# Residue replacements in a minibinder against a DUF3617 family protein

The target is a DUF3617 family protein from Alphaproteobacteria, possibly just one domain of it. The site consists mostly of β-strands, with a few adjoining loop residues, and the binder is a helical miniprotein of 67 residues.

Target sequence: MKRVTGRAGTVALITAAALIAGNLPAAAESPFANLAGTWSGQGKVRLEGGKSEAIRCKAYYTTSDGGSGLGMAIRCASAANKIEMRANLSYANGSVSGSWEERTYNAAGQVTGQASSSKLTLKIQGGGLDGNMSVRLGGASQSVSISTTGSTFQGLDLSLSRG

Starting binder: SEREELRRFLESLRTAPAVRAEVRAIAERLGEDSFIARLFKNAPADEIRAIIRSDDFIDDYLEDLSQ

Structure prediction before any mutation:
Amino acid sequence: MKRVTGRAGTVALITAAALIAGNLPAAAESPFANLAGTWSGQGKVRLEGGKSEAIRCKAYYTTSDGGSGLGMAIRCASAANKIEMRANLSYANGSVSGSWEERTYNAAGQVTGQASSSKLTLKIQGGGLDGNMSVRLGGASQSVSISTTGSTFQGLDLSLSRG
Amino acid sequence: SEREELRRFLESLRTAPAVRAEVRAIAERLGEDSFIARLFKNAPADEIRAIIRSDDFIDDYLEDLSQ
């Protein structure tokens, strides 16, 4: 009775169906493949002293490692500033890890966090900076929110569309 | 002009049959640490083509060269 509980039957069932349906549901649930491509939009950067500036951004995303890797290149500009951010992320079982760099302020560091099919919730550390970043994907739209401490850069809110 | 020659080169990438060879040429021209060269290094060919064919890619690439 309890010997029949699950293992042999489960393995046989999975093997029989694996070619059609079941092998990669977790990988299909990360947002990396859905992020790939070109994005543009606008937002606001927050700076120390309560100052803020309107910005325009373009983002380019690619995948690697069969969809479990993400390359990010984000360029933003305002009247007075530019941001050139790059990152490489890896996804496994809901968890995200990777590295980031920003060329204008010569900062770099680590990324850790969580992902689902439409959301990234990330912690950003390095270069004297500590922050949180969220990415929310909604079809052909994407929002990005960043809040940081330890830098003149204090945060960023973006609304992006494909194209 | 040199800028127009570079633009013609980049426009040719939109239809290039061997995108991986063109990615190497991009890295040699811009340096291995440029945002475009690093982004394309390990990406699938179809994703690279989608980005190369986007409206703003060529202008962004030319701006990257000017830095």

All structures and binding outcomes here are computational predictions, not experimental measurements.

At the start, binder F35 and L39 lie across the strands around target Y60 and A73, while binder E47 hydrogen-bonds to target T63. Acidic residues in the binder's last helix face target K58 and R75. Each variant is made from the incumbent, the best design up to that point, and compared with it.

## 1. R38H

Per the model, R38H probably enhances recognition of the target. In helix 3, binder R38 forms a salt bridge with target E101 but also lies against the like-charged target R86. Histidine gives up the bridge, touches R86 and A87, and hydrogen-bonds to the target backbone at M72 and A87. A compact, mostly neutral ring plausibly fits here without the repulsion. This variant becomes the incumbent.

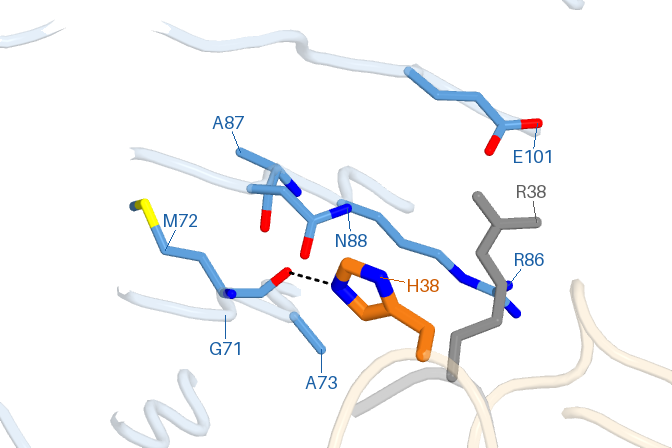
R38H near target M72, R86, A87 and E101, with the old side chain gray, the new one orange and target residues blue. The close-ups each come from a single predicted structure, whose polar contacts are dashed; the text goes by what most predictions agree on, which may be fewer bonds.

## 2. E47D

With E47D, the complex is predicted to form much less readily. Binder E47, in helix 4, touches target A36 and T63 and hydrogen-bonds to both the side chain and backbone of T63. Aspartate keeps those bonds but trades the packing for contact with target T62, from which binder L39 and F40 withdraw. Making the same bonds with a shorter arm may pull the interface out of position. E47 stays.

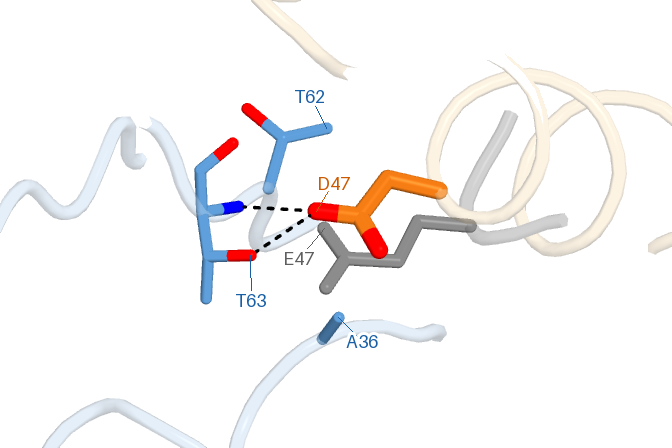
E47D with target A36, T62 and T63.

## 3. P44Y

Modelled binding after P44Y is far worse than the incumbent's. The binder's loop proline only grazes target T63, whereas tyrosine rests against T63 and S64 and hydrogen-bonds to the backbone of target G66. These added contacts don't explain the loss. Proline's restricted backbone may help set up the start of helix 4, and it is retained.

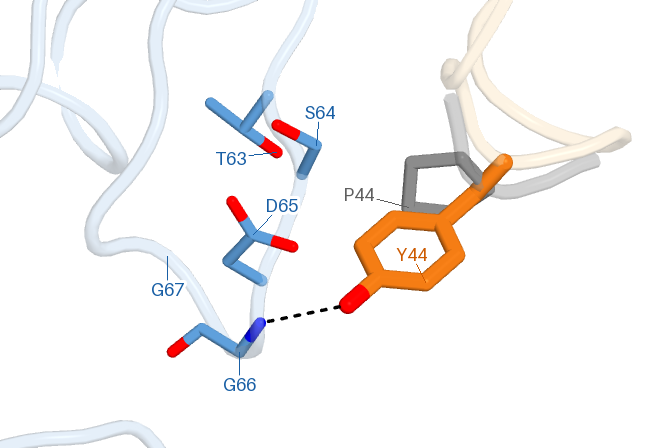
P44Y beside the target stretch from T63 to G67.

## 4. E47N

E47N is expected to disfavor binding to the target. Like aspartate, asparagine keeps the hydrogen bonds to target T63 and touches T62, but no longer lies against A36. The penalty is smaller than for aspartate, so charge alone is a poor explanation, and the shorter reach they share looks more relevant. The incumbent stands.

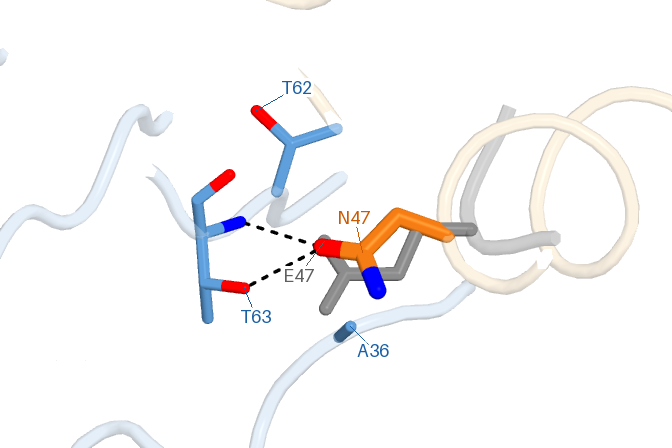
E47N alongside target A36, T62 and T63.

## 5. D33W

The model suggests that D33W leaves recognition of the target intact. The backbone of binder D33, in a loop, hydrogen-bonds to target R86, while tryptophan makes no lasting contact. Elsewhere, binder D60 settles against target Y60 and binder E63 pairs with target K82, which may compensate. With no net gain, D33 is kept.

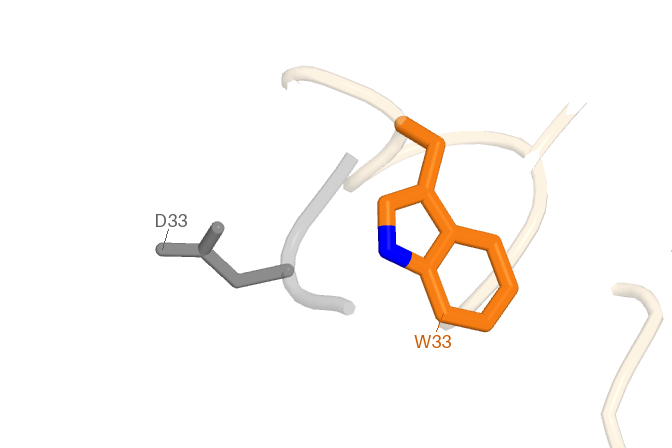
D33W, with the old binder laid onto the new pose and no target residue close enough to draw.

## 6. I26L

Upon I26L, the modelled complex forms more readily. Neither residue at this helix 2 position holds a contact with the target, so any effect is presumably indirect. Binder D60 gains a salt bridge with target K58, and binder D64 comes to rest against target R75. Leucine suits helices better than β-branched isoleucine and may adjust how the binder's helices sit together. I26L joins R38H in the incumbent.

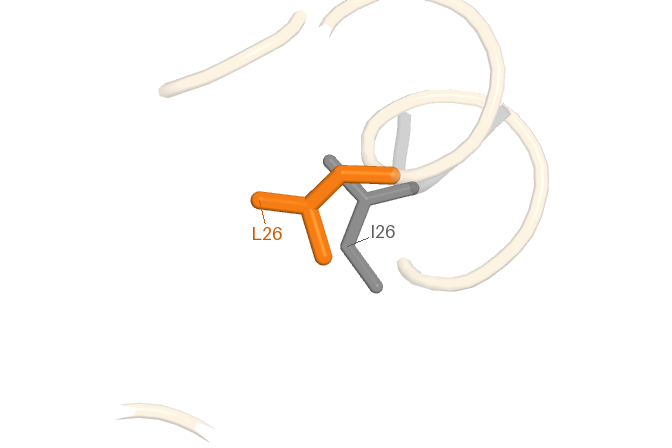
I26L, with no target residue near enough to be shown.

## 7. E47Q

Predicted binding after E47Q is worse than that of the incumbent. Glutamine has glutamate's length and keeps both the target A36 contact and the T63 hydrogen bonds, though it packs less against T63. Binder H38 gains hydrogen bonds, but L39 loses target Y61, and the contacts that arrived with I26L disappear. The cost may come from this wider shift. Glutamate remains.

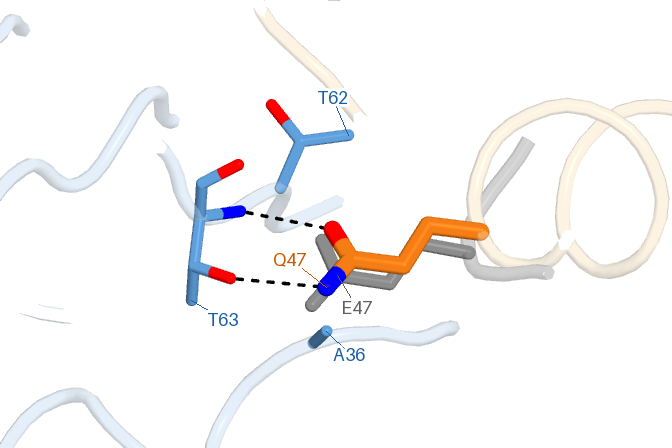
E47Q next to target A36, T62 and T63.

## 8. D33N

In the model, D33N has a neutral influence on binding. Asparagine preserves the backbone hydrogen bond to target R86 and drops the salt bridge that D33 makes with target R103 in the incumbent. Taken with the tryptophan result, this suggests that the bridge contributes little. The replacement is not adopted.

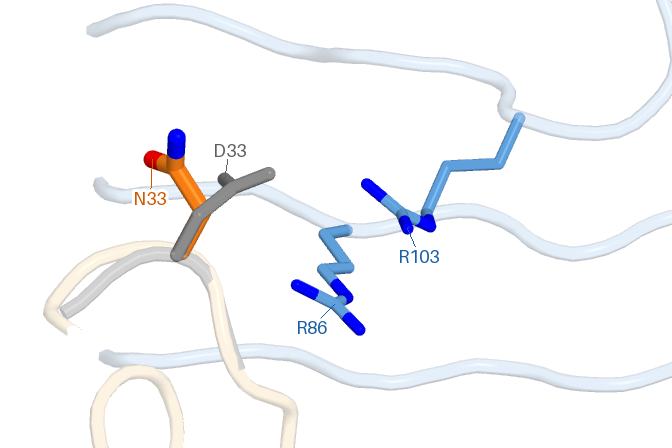
D33N with target R86 and R103.

## 9. S34A

Per the model, S34A probably impairs recognition severely. Binder S34 sits in the loop just before helix 3 and merely brushes target R86, yet the alanine variant cannot be placed reliably on the target. So slight a contact doesn't account for that. A serine hydroxyl can cap the start of a helix, and its job here may be to position helix 3. S34 stays.

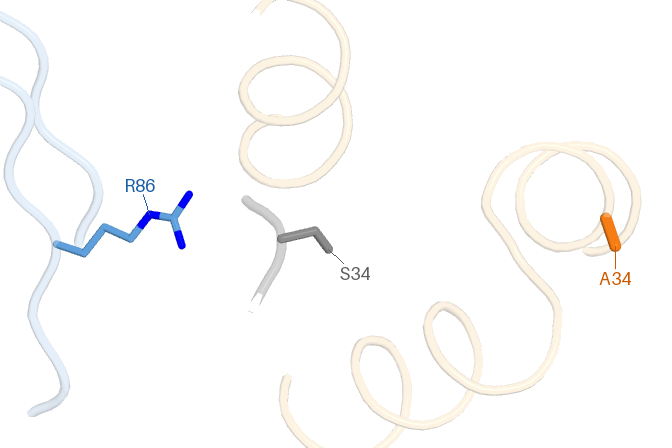
S34A near target R86, with the variant laid onto the earlier design's pose.

## 10. F40Y

With F40Y, the complex is expected to form far less readily. Binder F40, in helix 3, rests against target T62, and with tyrosine the model finds no dependable binding arrangement. The only addition is a hydroxyl, so the ring may occupy a tight, nonpolar space that cannot accommodate it. Phenylalanine is kept.

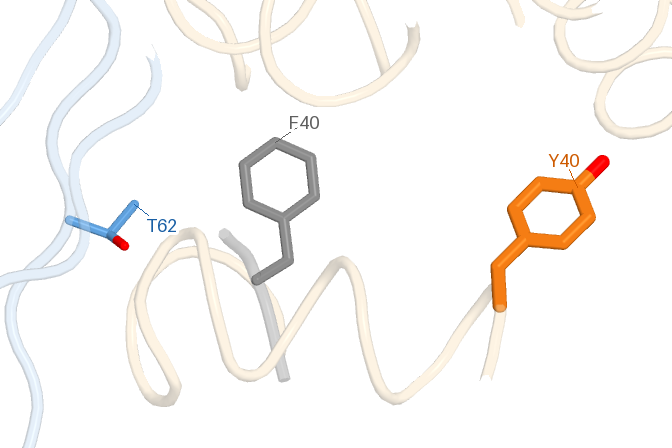
F40Y by target T62, with the variant superposed on the earlier design's pose.

## 11. H38E

Computed binding after H38E falls far below the incumbent's. Histidine hydrogen-bonds to the backbone of target M72 and lies against R86 and A87. Glutamate makes only a glancing contact with target N88, and binder D33 also loses its bond to R86. An acid might seem a natural partner for that arginine, but no salt bridge appears. Glutamate also cannot donate a hydrogen bond to a backbone carbonyl, as histidine probably does. H38 remains.

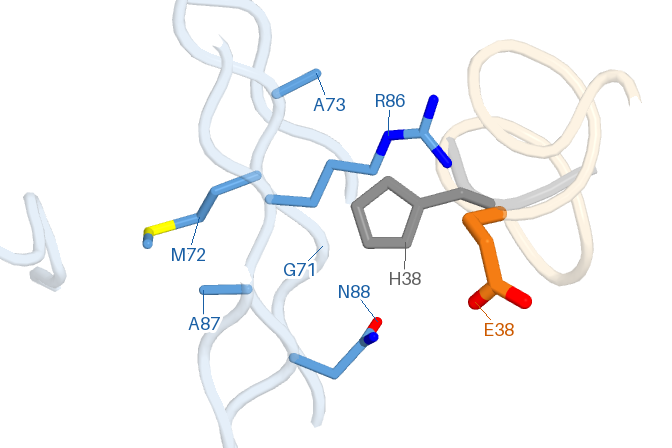
H38E among target M72, R86, A87 and N88.

## 12. S34D

S34D is predicted to disfavor binding strongly. Serine's light touch on target R86 gives way to a variant with no trustworthy docked structure. Aspartate can also cap helices, so capping ability alone is evidently not enough. The loop may need serine's small, uncharged hydroxyl, although the contacts cannot settle this. The incumbent is unchanged.

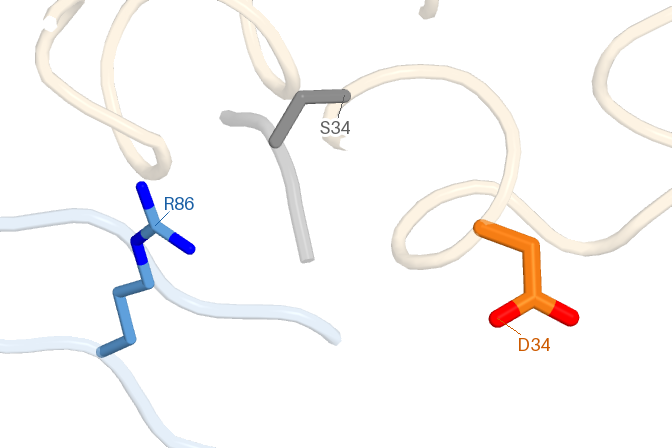
S34D near target R86, with the variant overlaid on the earlier design's pose.

## 13. I51D

According to the model, I51D probably does great harm to recognition. Binder I51, in helix 4, covers target G37 and Y60, and the aspartate variant has no reliable placement. A glycine beside an aromatic ring offers a surface suited to a nonpolar side chain, where a carboxylate would likely shed water without finding a countercharge. I51 is retained.

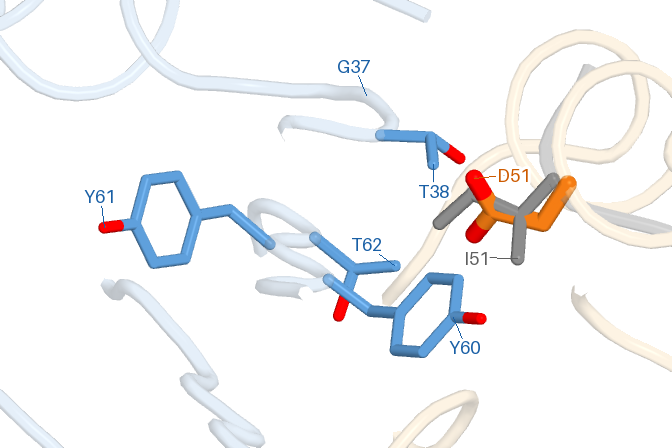
I51D near target G37 and Y60, with the variant laid onto the earlier design's pose.

## 14. L39R

Upon L39R, the predicted complex forms much less readily. Binder L39 lies along target Y60, Y61 and T62, and its backbone hydrogen-bonds to T62. With arginine, the model cannot settle on a bound structure. A long, charged side chain is probably too hard to bury in the middle of this interface. Leucine stays.

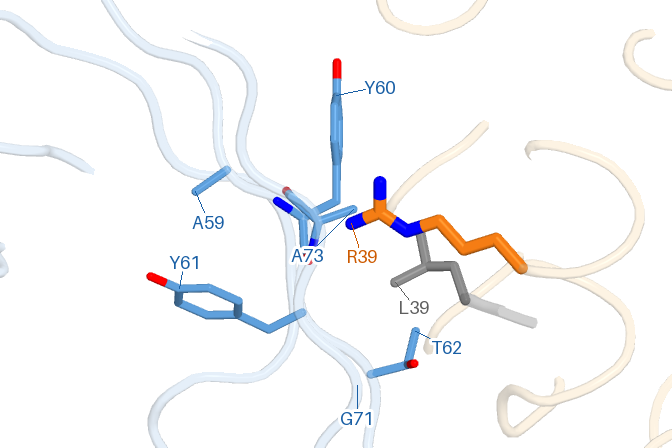
L39R near target Y60, Y61, T62 and A73, with the variant placed on the earlier design's pose.

## 15. E47A

Binding after E47A is predicted to be far worse than the incumbent's. Alanine keeps none of glutamate's contacts with target A36 and T63. Binder L39 also loses target Y61, and binder D60 loses its bridge to target K58. This supports the idea that a polar group reaching T63 anchors the binder, and E47 is kept.

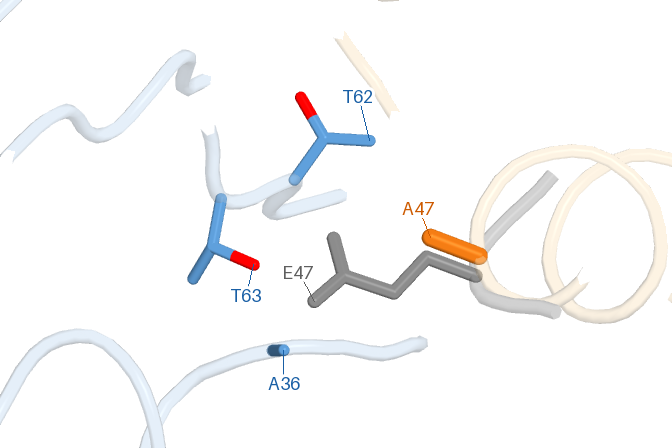
E47A opposite target A36, T62 and T63.

## 16. D64V

D64V favors binding in the model. Binder D64, in helix 5, both touches target R75 and forms a salt bridge with it. Valine keeps the touch, while binder D60 switches its bridge from target K58 to R75 and binder L39 gains target G71 and M72. The arginine thus still has a charged partner, plus a nonpolar neighbor. Removing an acid near target E84 may also help. The incumbent is now R38H/I26L/D64V.

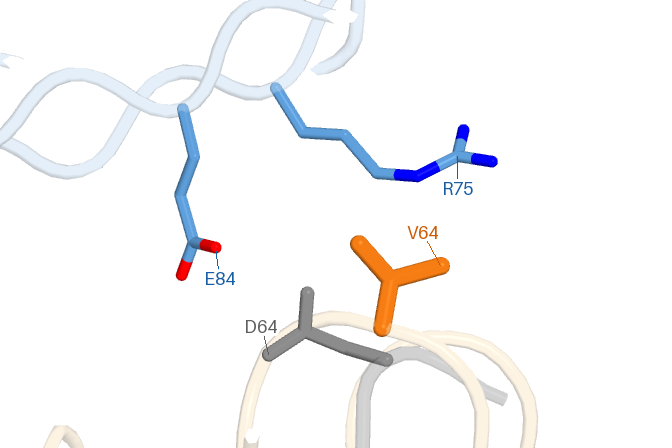
D64V with target R75 and E84.

## 17. E47Q

Per the model, E47Q on this newer incumbent probably leaves recognition intact. Glutamine keeps the hydrogen bonds to target T63 and the contacts with A36 and T62, losing only the packing against T63. The wider shift seen in variant 7 does not recur, so tolerance for the amide seems to depend on the rest of the binder. It brings no gain, and E47 stays.

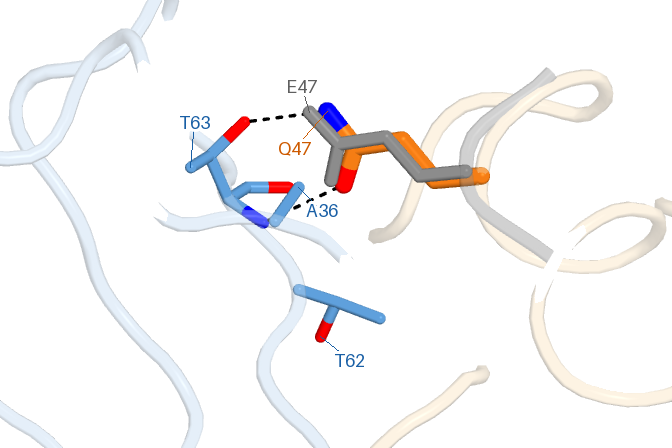
E47Q in the V64 background, with target A36, T62 and T63.

## 18. H38R

With H38R, the complex is computed to form less readily. Arginine regains the salt bridge to target E101 and hydrogen-bonds to N88, but gives up histidine's bond to the M72 backbone and its packing against M72, R86 and A87. Binder D33 also loses its bond to R86. As in variant 1, the ring's close fit seems worth more than the bridge, so H38 is kept.

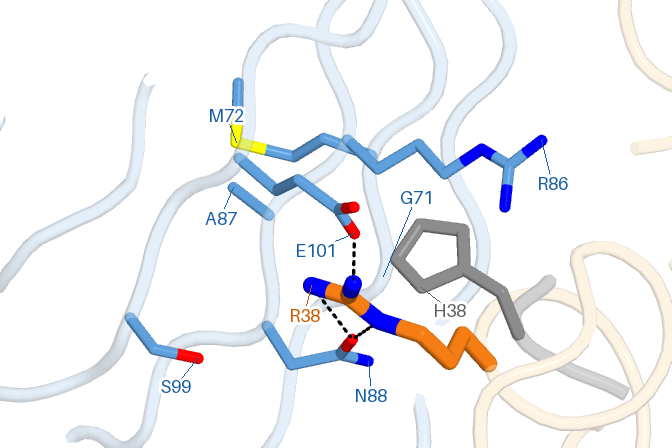
H38R among target M72, R86, A87, N88 and E101.

## The final design and what the target wants

The best design overall is I26L/R38H/D64V. Its predicted binding is far better than the starting binder's, and its interface is modelled with confidence.

Final binder: SEREELRRFLESLRTAPAVRAEVRALAERLGEDSFIAHLFKNAPADEIRAIIRSDDFIDDYLEVLSQ

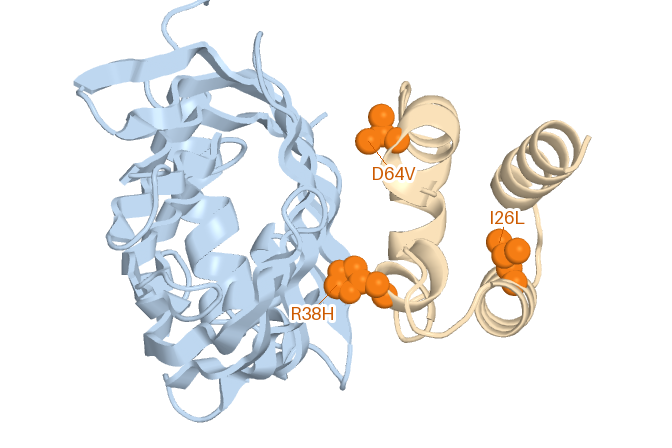
The whole final complex, with the target pale blue, the binder pale orange and the side chains that differ from the start as orange spheres.

The predictions favor a nonpolar center, with binder L39, F40 and I51 covering the target around G37, Y60 and T62. Binder F35, F57 and L65 extend that surface, though they are untested. At binder position 38, the predictions favor histidine, which fits against target R86 and bonds to the M72 backbone. At 47, they favor a long polar side chain reaching target A36 and T63: glutamate, with glutamine matching it only once V64 is present.

Near target R75, the model prefers valine at binder position 64, with D60 supplying the salt bridge. Away from the interface, it prefers leucine to isoleucine at 26. Position 33 tolerates both replacements tried, whereas S34 and P44 are best preserved despite their faint contacts.

The predictions argue against charges at binder positions 39 and 51, a hydroxyl on F40, a shorter side chain at 47, and either arginine or glutamate at 38. An extra salt bridge or contact does not by itself improve modelled binding to this target.